# Fitting a minibinder to the sheet of a DUF2262 protein

An exposed β-sheet poses a mixed chemical problem: nonpolar side chains lie among charges and backbone groups that give up water when a partner covers them. The site here, on the DUF2262 domain-containing protein of Negativicoccus succinicivorans, is such a sheet with a helix and loops beside it. The binder has 87 residues and three helices.

Target sequence: MNWSYVEPGFITEKVLAGRPVLLTVEPFTEAEADAAQAYADEIWNWLVANRSHIDDIAPAIVSLKNAHWLEVNEEPATVEEILPQLQNVAAVYAQKNEGILIYYDVGDMFAGNSVVIMLSPEFQFRGIQIM

Starting binder: SEKISLGDWKMLVRGTFIFKYVKIAKSKGLNKFDEKEVREKADEVYKNNADKIEGKTQPEASIEYVKILDEVMPKIKKIYEKLKARQ

Predicted starting complex, target first:
Amino acid sequence: MNWSYVEPGFITEKVLAGRPVLLTVEPFTEAEADAAQAYADEIWNWLVANRSHIDDIAPAIVSLKNAHWLEVNEEPATVEEILPQLQNVAAVYAQKNEGILIYYDVGDMFAGNSVVIMLSPEFQFRGIQIM
Amino acid sequence: SEKISLGDWKMLVRGTFIFKYVKIAKSKGLNKFDEKEVREKADEVYKNNADKIEGKTQPEASIEYVKILDEVMPKIKKIYEKLKARQ
């Protein structure tokens, strides 16, 4: 098993489009490794099947960039510019029955921070954060 | 709602600390991972800074999140170096 148990959850590495993705799921006891694997598979299968979900969110990400995250003399970002960066999933963190966070590596667009997409346990969009 | 919940804040801090700590550990060539101390630090950060987040809209909170994390990330590195020394 590629899983590492770190109470209260499991951590593994997946590959998406040739890039490593850290995947963390909690809460599970160490004995619940099979259940953690099943939950992680559900999330991963959703992500693989729904990679385009980010396309609908990209305009809001650009608006956030241009409203609060421009450096001095930086030109406003465009959806065309940011969409390729939103293909670079770096991590997924999920709390069973609470929600799912998808971390996107967007280079320096947000001062070296990640774009974090917040989803409900049912995979419904709940918000965007920079962390 | 447009305002961030404290439950969401807790989840964001924990997820981000795990991500950033594992990223640091991997950059050092370590394949063994123990995040218990980092999770405890994340809970401390969440609790000690809830007042800075409470009542903020999501865009306002994102600016505050980054400021809080920039202050604490050197402390996360110290936790990692201490764990590394014990291995």
């Amino acid at each position: 098993m590629n899983w590492s148990y770190v109470e209260p959850g499991f951590i593994t590495e997946k590959v998406l489009a040739g890039r490593p993705v850290l995947l963390t799921v909690e809460p599970f006891t160490e004995a619940e490794a099979d259940a953690a694997q099943a939950y992680a598979d559900e999330i991963w299968n959703w992500l693989v099947a729904n990679r385009s979900h980010i396309d609908d969110i990209a305009p809001a990400i650009v608006s956030l960039k241009n409203a609060h995250w421009l450096e001095v003399n930086e030109e406003p970002a465009t959806v065309e510019e940011i969409l390729p960066q939103l293909q670079n999933v770096a991590a997924v963190y999920a709390q069973k029955n609470e929600g799912i966070l998808i971390y996107y590596d967007v280079g320096d667009m947000f001062a070296g921070n990640s774009v974090v997409i917040m989803l409900s346990p049912e995979f419904q969009f709940r918000g965007i954060q920079i962390m | 709602s447009e305002k961030i919940s404290l439950g969401d804040w807790k989840m964001l801090v924990r997820g981000t600390f795990i991500f950033k700590y594992v990223k640091i550990a991997k950059s050092k060539g370590l394949n063994k991972f123990d995040e218990k101390e980092v999770r405890e630090k994340a809970d401390e950060v969440y609790k000690n800074n809830a007042d800075k987040i409470e009542g903020k809209t999501q865009p306002e909170a994102s600016i505050e999140y980054v400021k809080i994390l920039d202050e604490v990330m050197p402390k996360i590195k110290k936790i990692y170096e201490k764990l590394k020394a014990r291995q």

All structures and changes in binding here are computed, with none measured. Each round edits the incumbent, the best design so far, and its edits carry forward only if the variant ranks higher.

## Across the sheet

Binder I18, in helix 1, rests against target Y93, while binder Q58, in helix 3, hydrogen-bonds to the backbone of target R126. Do I18Y and Q58H together raise, lower or preserve predicted binding?

They lower it. The tyrosine still meets target Y93, and the histidine touches target M118 and hydrogen-bonds to Q129. Elsewhere, binder R39 loses its salt bridge and V66 some packing. The pair may disturb the wider fit, but neither edit can be blamed alone.

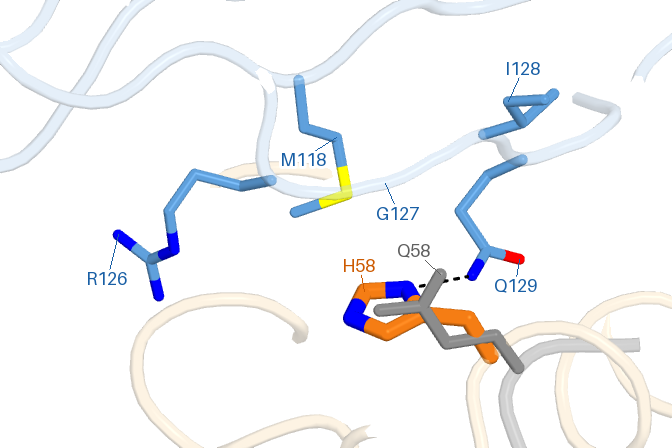
Q58H near target M118, R126 and Q129, with the old side chain gray, the new one orange and target residues blue. The close-ups each come from a single predicted structure, whose polar contacts are dashed; some don't hold up in repeat predictions, and the text doesn't count them.

Binder I4, in a loop, only grazes target Q129, and binder K26, in helix 1, forms a salt bridge with target E13. What's the verdict on I4V with K26N?

Neutral: predicted binding is about the same. The valine brushes target M118 and Q129, and the asparagine finds no lasting partner, which suggests that this salt bridge is dispensable.

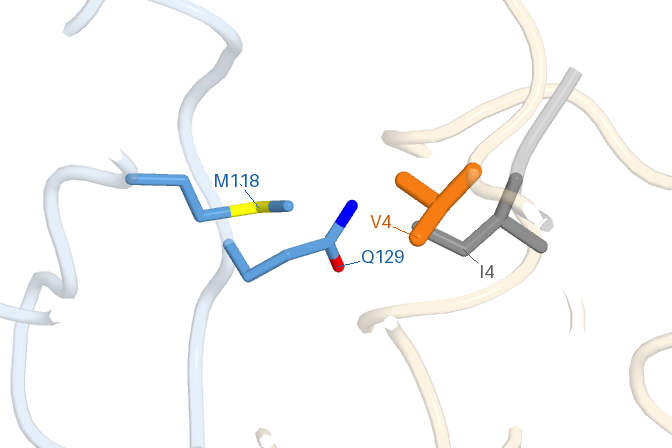
I4V beside target M118 and Q129.

## The flanking loops and helix

In helix 2, binder R39 lies against target P8, hydrogen-bonds to the backbone of E7 and pairs with the charge of E26. Compared with the incumbent, does R39L improve predicted binding?

No, it is on a par. Leucine only skims target V6, E7 and P8, so the arginine's polar bonds may do little more than repay the cost of shedding water.

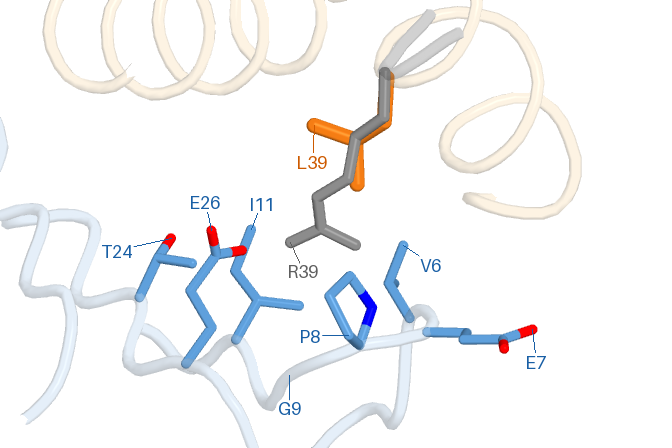
R39L with target V6, E7, P8 and E26.

Binder I63, in helix 3, leans on H68 in the target's helix. Does I63K raise, lower or preserve modelled binding?

It preserves it. Lysine lies along target H68 and W69 and hydrogen-bonds to the H68 backbone, while binder P59 also reaches that histidine. The lysine's carbon chain probably substitutes for isoleucine, with no net gain from the added bond.

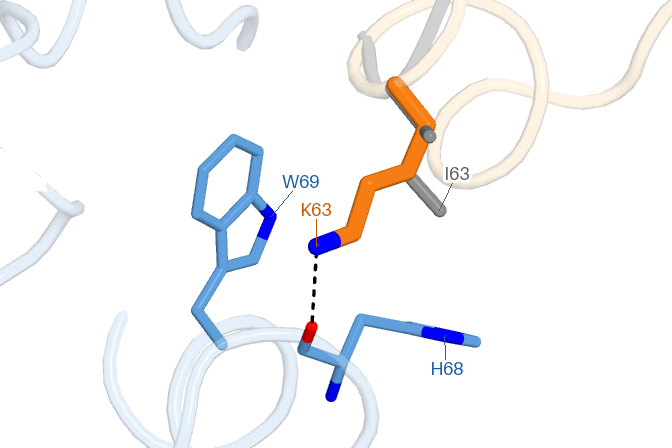
I63K beside target H68 and W69.

Further along helix 3, binder V66 nestles among target W69, N113 and I130. What's the verdict on V66L?

Neutral, with predicted binding essentially unchanged. Of those partners leucine keeps only W69, and binder R39 and Q58 lose their hydrogen bonds to the target backbone, while binder E35 gains target I11. The interface seems to absorb the larger side chain by shifting.

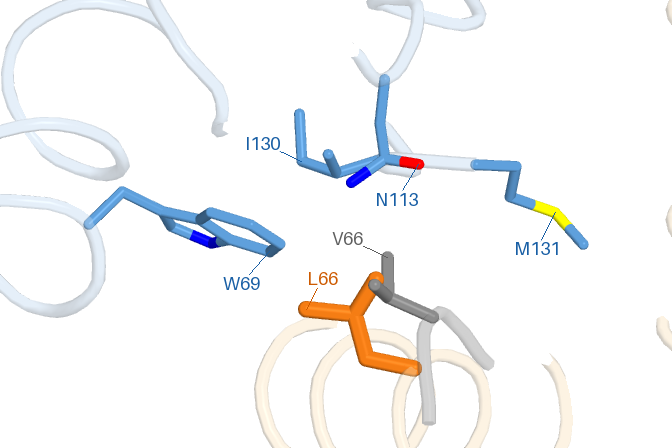
V66L with target W69, N113, I130 and M131.

Back in helix 2, binder E35 touches target V6, and binder R39 engages target E7, P8 and E26. Does combining E35L with R39L improve on the incumbent?

Yes, predicted binding improves, and both edits carry forward. Binder L35 sits against target V6, and binder L39 against target P8. Because R39L alone is neutral, the gain points to E35L, at least in this pairing. Leucine probably suits the nonpolar valine better than a charged glutamate does.

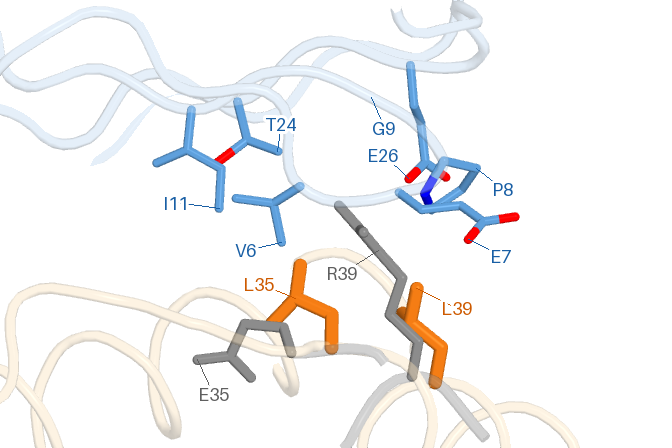
E35L and R39L near target V6, E7, P8 and E26.

## The face and edges of the sheet

In this incumbent, binder I18 contacts target T24 and Y93. Does I18Q raise, lower or preserve predicted binding?

It lowers it. Glutamine touches and hydrogen-bonds to target T24 but lets go of Y93. The new bond apparently cannot replace nonpolar contact with the aromatic ring.

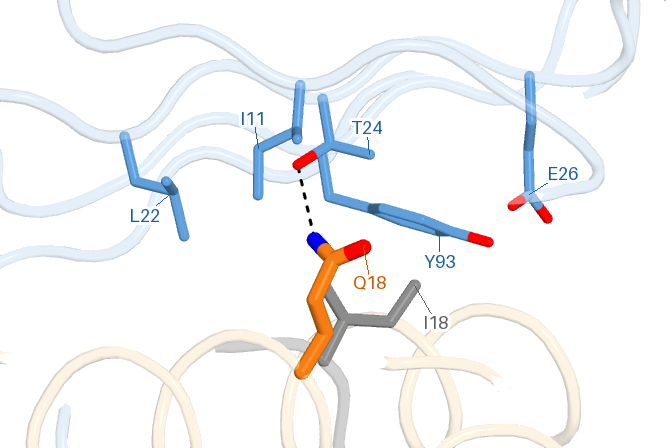
I18Q among target I11, L22, T24 and Y93.

Binder L39 covers target P8, and binder Q58 now lies against target G127. What's the verdict on L39S with Q58M?

Unfavourable, with weaker predicted binding. Serine makes no stable contact, while methionine reaches target M118 and forms a backbone hydrogen bond with Q129. Uncovering the proline is a plausible cost, although this round cannot separate the edits.

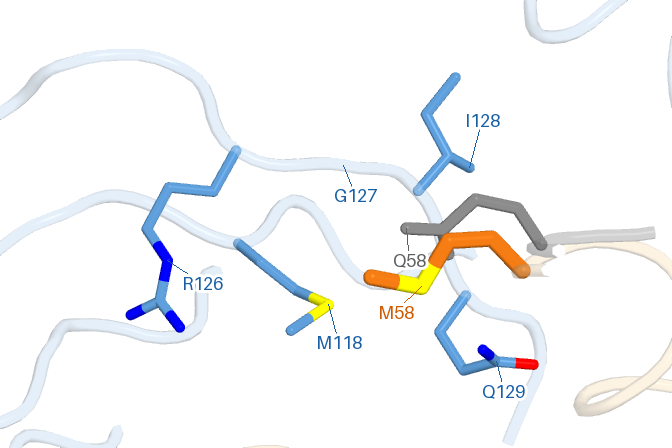
Q58M near target M118, G127 and Q129.

In helix 1, binder D8 touches target M118 and forms a salt bridge with R126; binder R14 forms another with target E26. Does the D8L and R14K version improve on the incumbent?

No, computed binding declines. Leucine keeps target M118 but cannot pair with R126, whereas lysine retains its bridge and adds contact with target Y93. The lost charge pair is the likelier cause, though neither edit is tested alone.

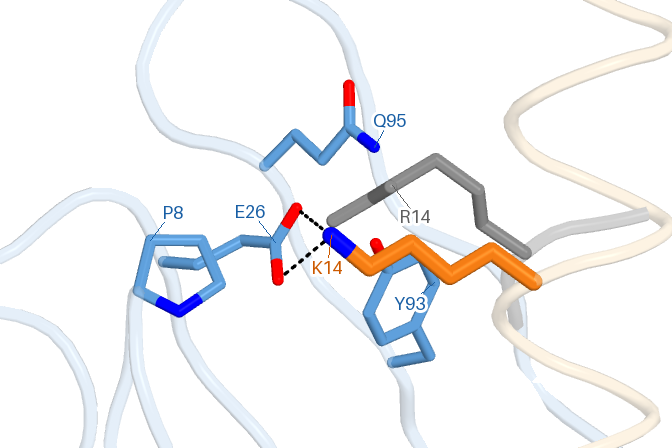
R14K with target P8, E26, Y93 and Q95.

Binder K26 touches target M1 as well as pairing with E13. Does K26W raise, lower or preserve expected binding?

It lowers it. Tryptophan lies on target E13 and L22, and binder K20 loses its hydrogen bond to the backbone of target M131. Since the variant carrying K26N tolerates losing the salt bridge, the ring's bulk is the more likely problem.

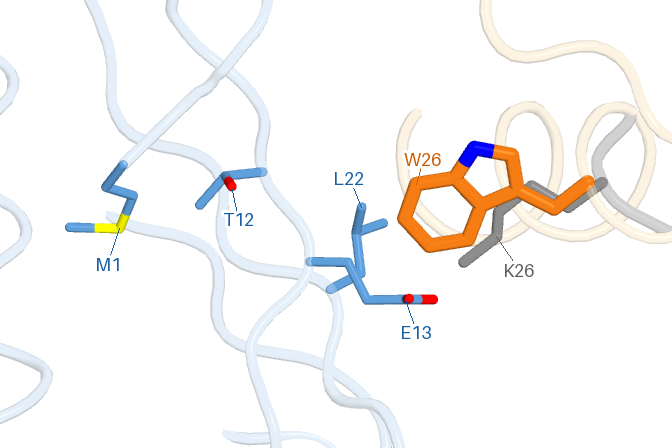
K26W beside target M1, E13 and L22.

Also in helix 1, binder W9 has no persistent target partner, while binder K20 bonds to the backbone of target M131. What's the verdict on W9E with K20V?

Unfavourable: predicted binding weakens. Neither new residue holds a target contact, and binder D8 slips away from target M118. The lost hydrogen bond may matter, or either edit may unsettle the binder's own fold.

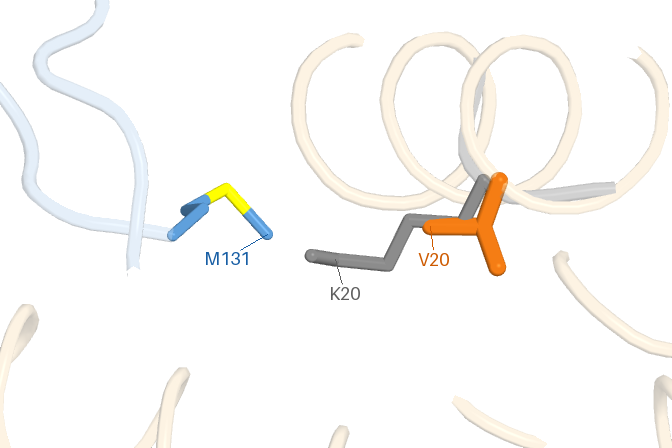
K20V near target M131.

Binder G15, in helix 1, faces the sheet and makes only glancing contact with target Y93 and Y103. Does G15I improve on the incumbent?

No, predicted binding declines sharply. Isoleucine presses against target A91, V92, Y93, L101 and Y103, but neighbouring binder T16 loses its hydrogen bonds to target Y103. The branched side chain probably wedges the helix away from the sheet, so more contacts add up to a poorer fit.

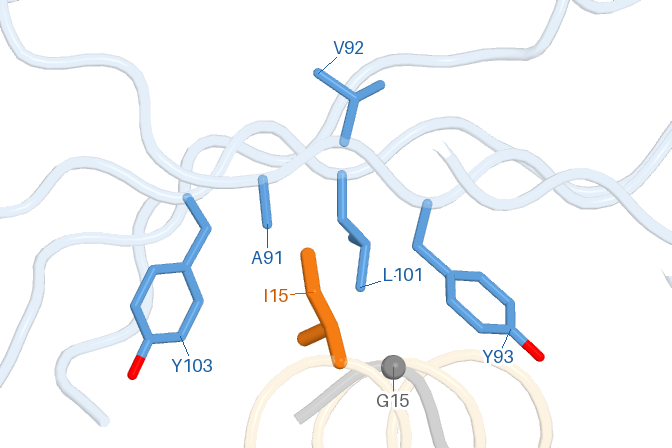
G15I over target A91, V92, Y93, L101 and Y103.

One helical turn away, binder M11 stretches across target Y93, Q95, E98, G99 and L101. Does M11L raise, lower or preserve modelled binding?

It preserves it. Leucine keeps all those partners except E98, suggesting that either medium-sized nonpolar side chain can fill this patch.

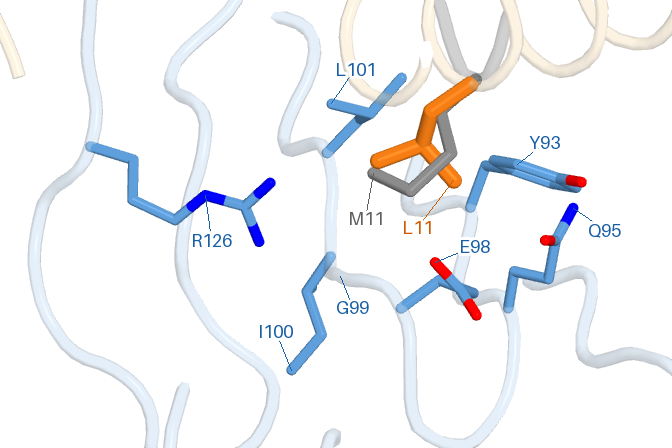
M11L among target Y93, Q95, E98, G99 and L101.

## Along binder helix 3

Binder V66 now rests on target W69 alone. What's the verdict on V66T?

Neutral, as predicted binding holds level. Threonine keeps the tryptophan contact, probably because it has nearly the shape of valine and the site can accommodate a hydroxyl.

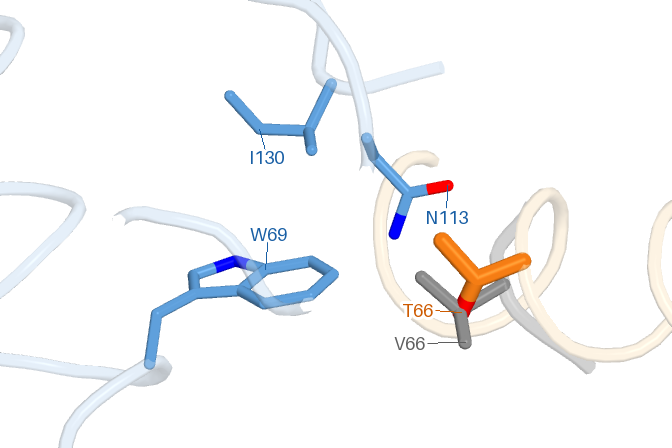
V66T with target W69, N113 and I130.

Binder Y65 lies against M131 at the end of the target chain. Does Y65S improve on the incumbent?

Yes, predicted binding improves, and the edit is kept. Serine still touches target M131. Binder I4, L12 and R14 gain packing against target Q129, V116 and E26 respectively, while binder D8 and Q58 lose some. Removing the large ring may let the binder settle more comfortably on the sheet.

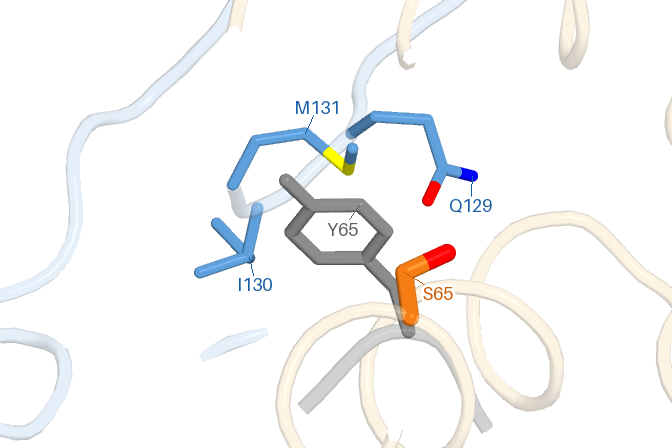
Y65S beside target Q129, I130 and M131.

Binder Y80 sits far along helix 3, with no sustained target contact. Does Y80V raise, lower or preserve predicted binding?

It raises it, and the edit joins the incumbent. Valine also stays clear of the target, and binder L12 loses contact with target L101 and M118. The contacts do not explain this gain.

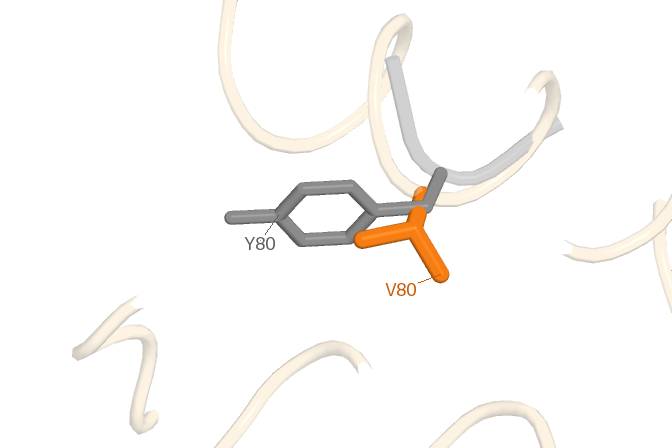
Y80V, with no target residue close enough to be drawn.

## Over the target's strands

Binder F19, in helix 1, covers target A90, A91 and Y103, and binder L35 meets target V6. What's the verdict on F19Y with L35F?

Neutral: computed binding stays about level. Both new rings keep the old partners. Binder L12 regains target L101 and M118, while binder R14 loses its hold on target Y93. Both sites appear to accept these larger side chains, though opposing effects could cancel.

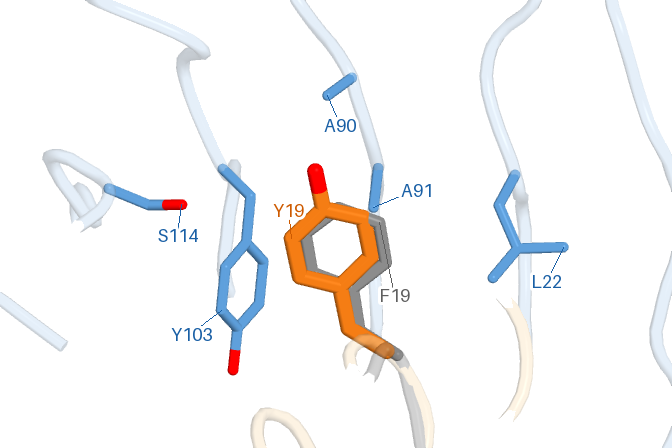
F19Y near target L22, A90, A91 and Y103.

Binder G15 still only grazes target Y93 and Y103. Does G15A improve on the incumbent?

No, predicted binding is on a par. Alanine contacts both rings, and binder T16 keeps its hydrogen bonds, although binder R14 loses target Y93. There seems to be room for a methyl group where isoleucine is too large.

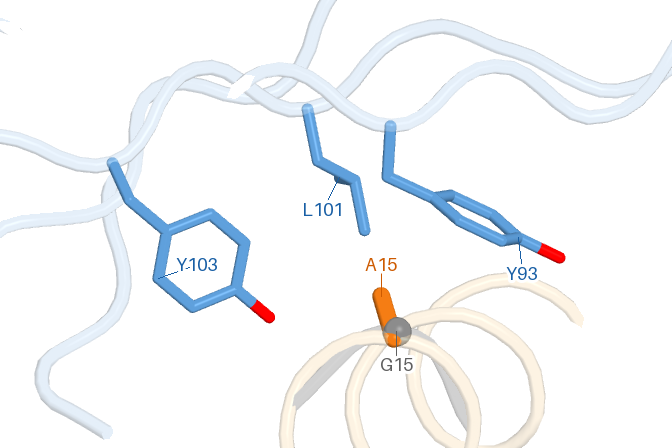
G15A over target Y93, L101 and Y103.

Binder Q58 now makes a backbone hydrogen bond with target Q129. Does Q58M alone raise, lower or preserve predicted binding?

It preserves it. Methionine keeps that bond, which needs no particular side chain, and adds contact with target M118. This suggests that L39S is the costly half of the earlier pair, although the incumbent has changed since then.

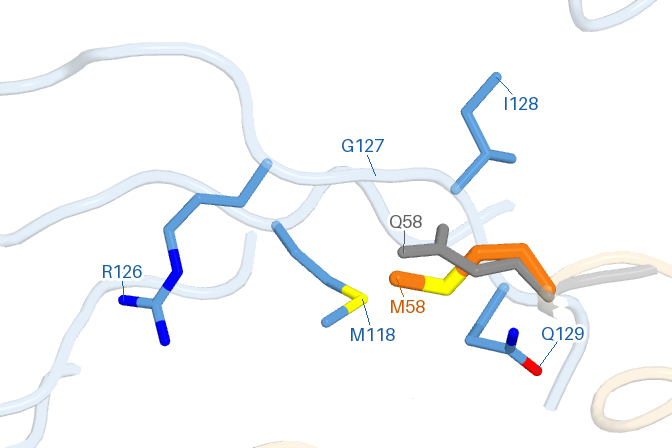
Q58M beside target M118, R126, G127 and Q129.

## What this target wants from a binder

The best design in the series carries E35L, R39L, Y65S and Y80V. It ranks far above the start, and its interface is predicted with confidence.

Final binder: SEKISLGDWKMLVRGTFIFKYVKIAKSKGLNKFDLKEVLEKADEVYKNNADKIEGKTQPEASIESVKILDEVMPKIKKIVEKLKARQ

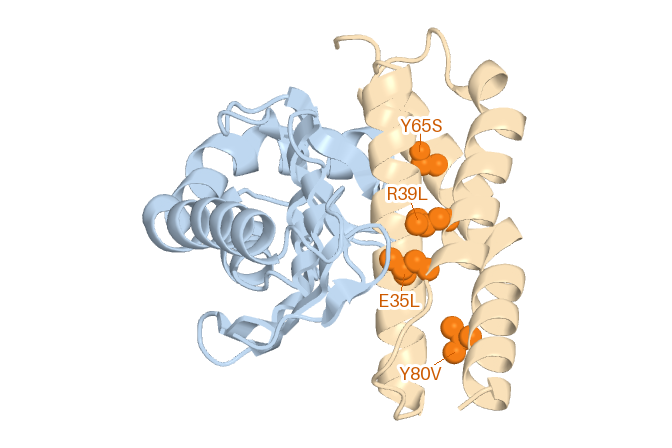
The final complex, with the target pale blue, the binder pale orange and the side chains that differ from the start as orange spheres.

The predictions favour a binder whose helix 1 lies close against the sheet. Binder M11, L12, I18 and F19 supply nonpolar cover for target Y93, L101, Y103 and V116, and binder T16 hydrogen-bonds to target Y103. Leucine also serves at binder position 11, but position 18 prefers isoleucine to glutamine, and position 15 should stay as small as glycine or alanine. The salt bridges from binder D8 and R14 look worth retaining, though neither is tested in isolation. At binder position 26, avoiding bulk seems more important than keeping the charge.

On the flanks, the predictions favour nonpolar side chains at binder positions 35 and 39, facing target V6 and P8. In helix 3, they prefer serine at 65 and valine at 80 to tyrosine, while positions 58, 63 and 66 tolerate some variation. Above all, they argue against adding bulk where helix 1 already lies snugly on the sheet.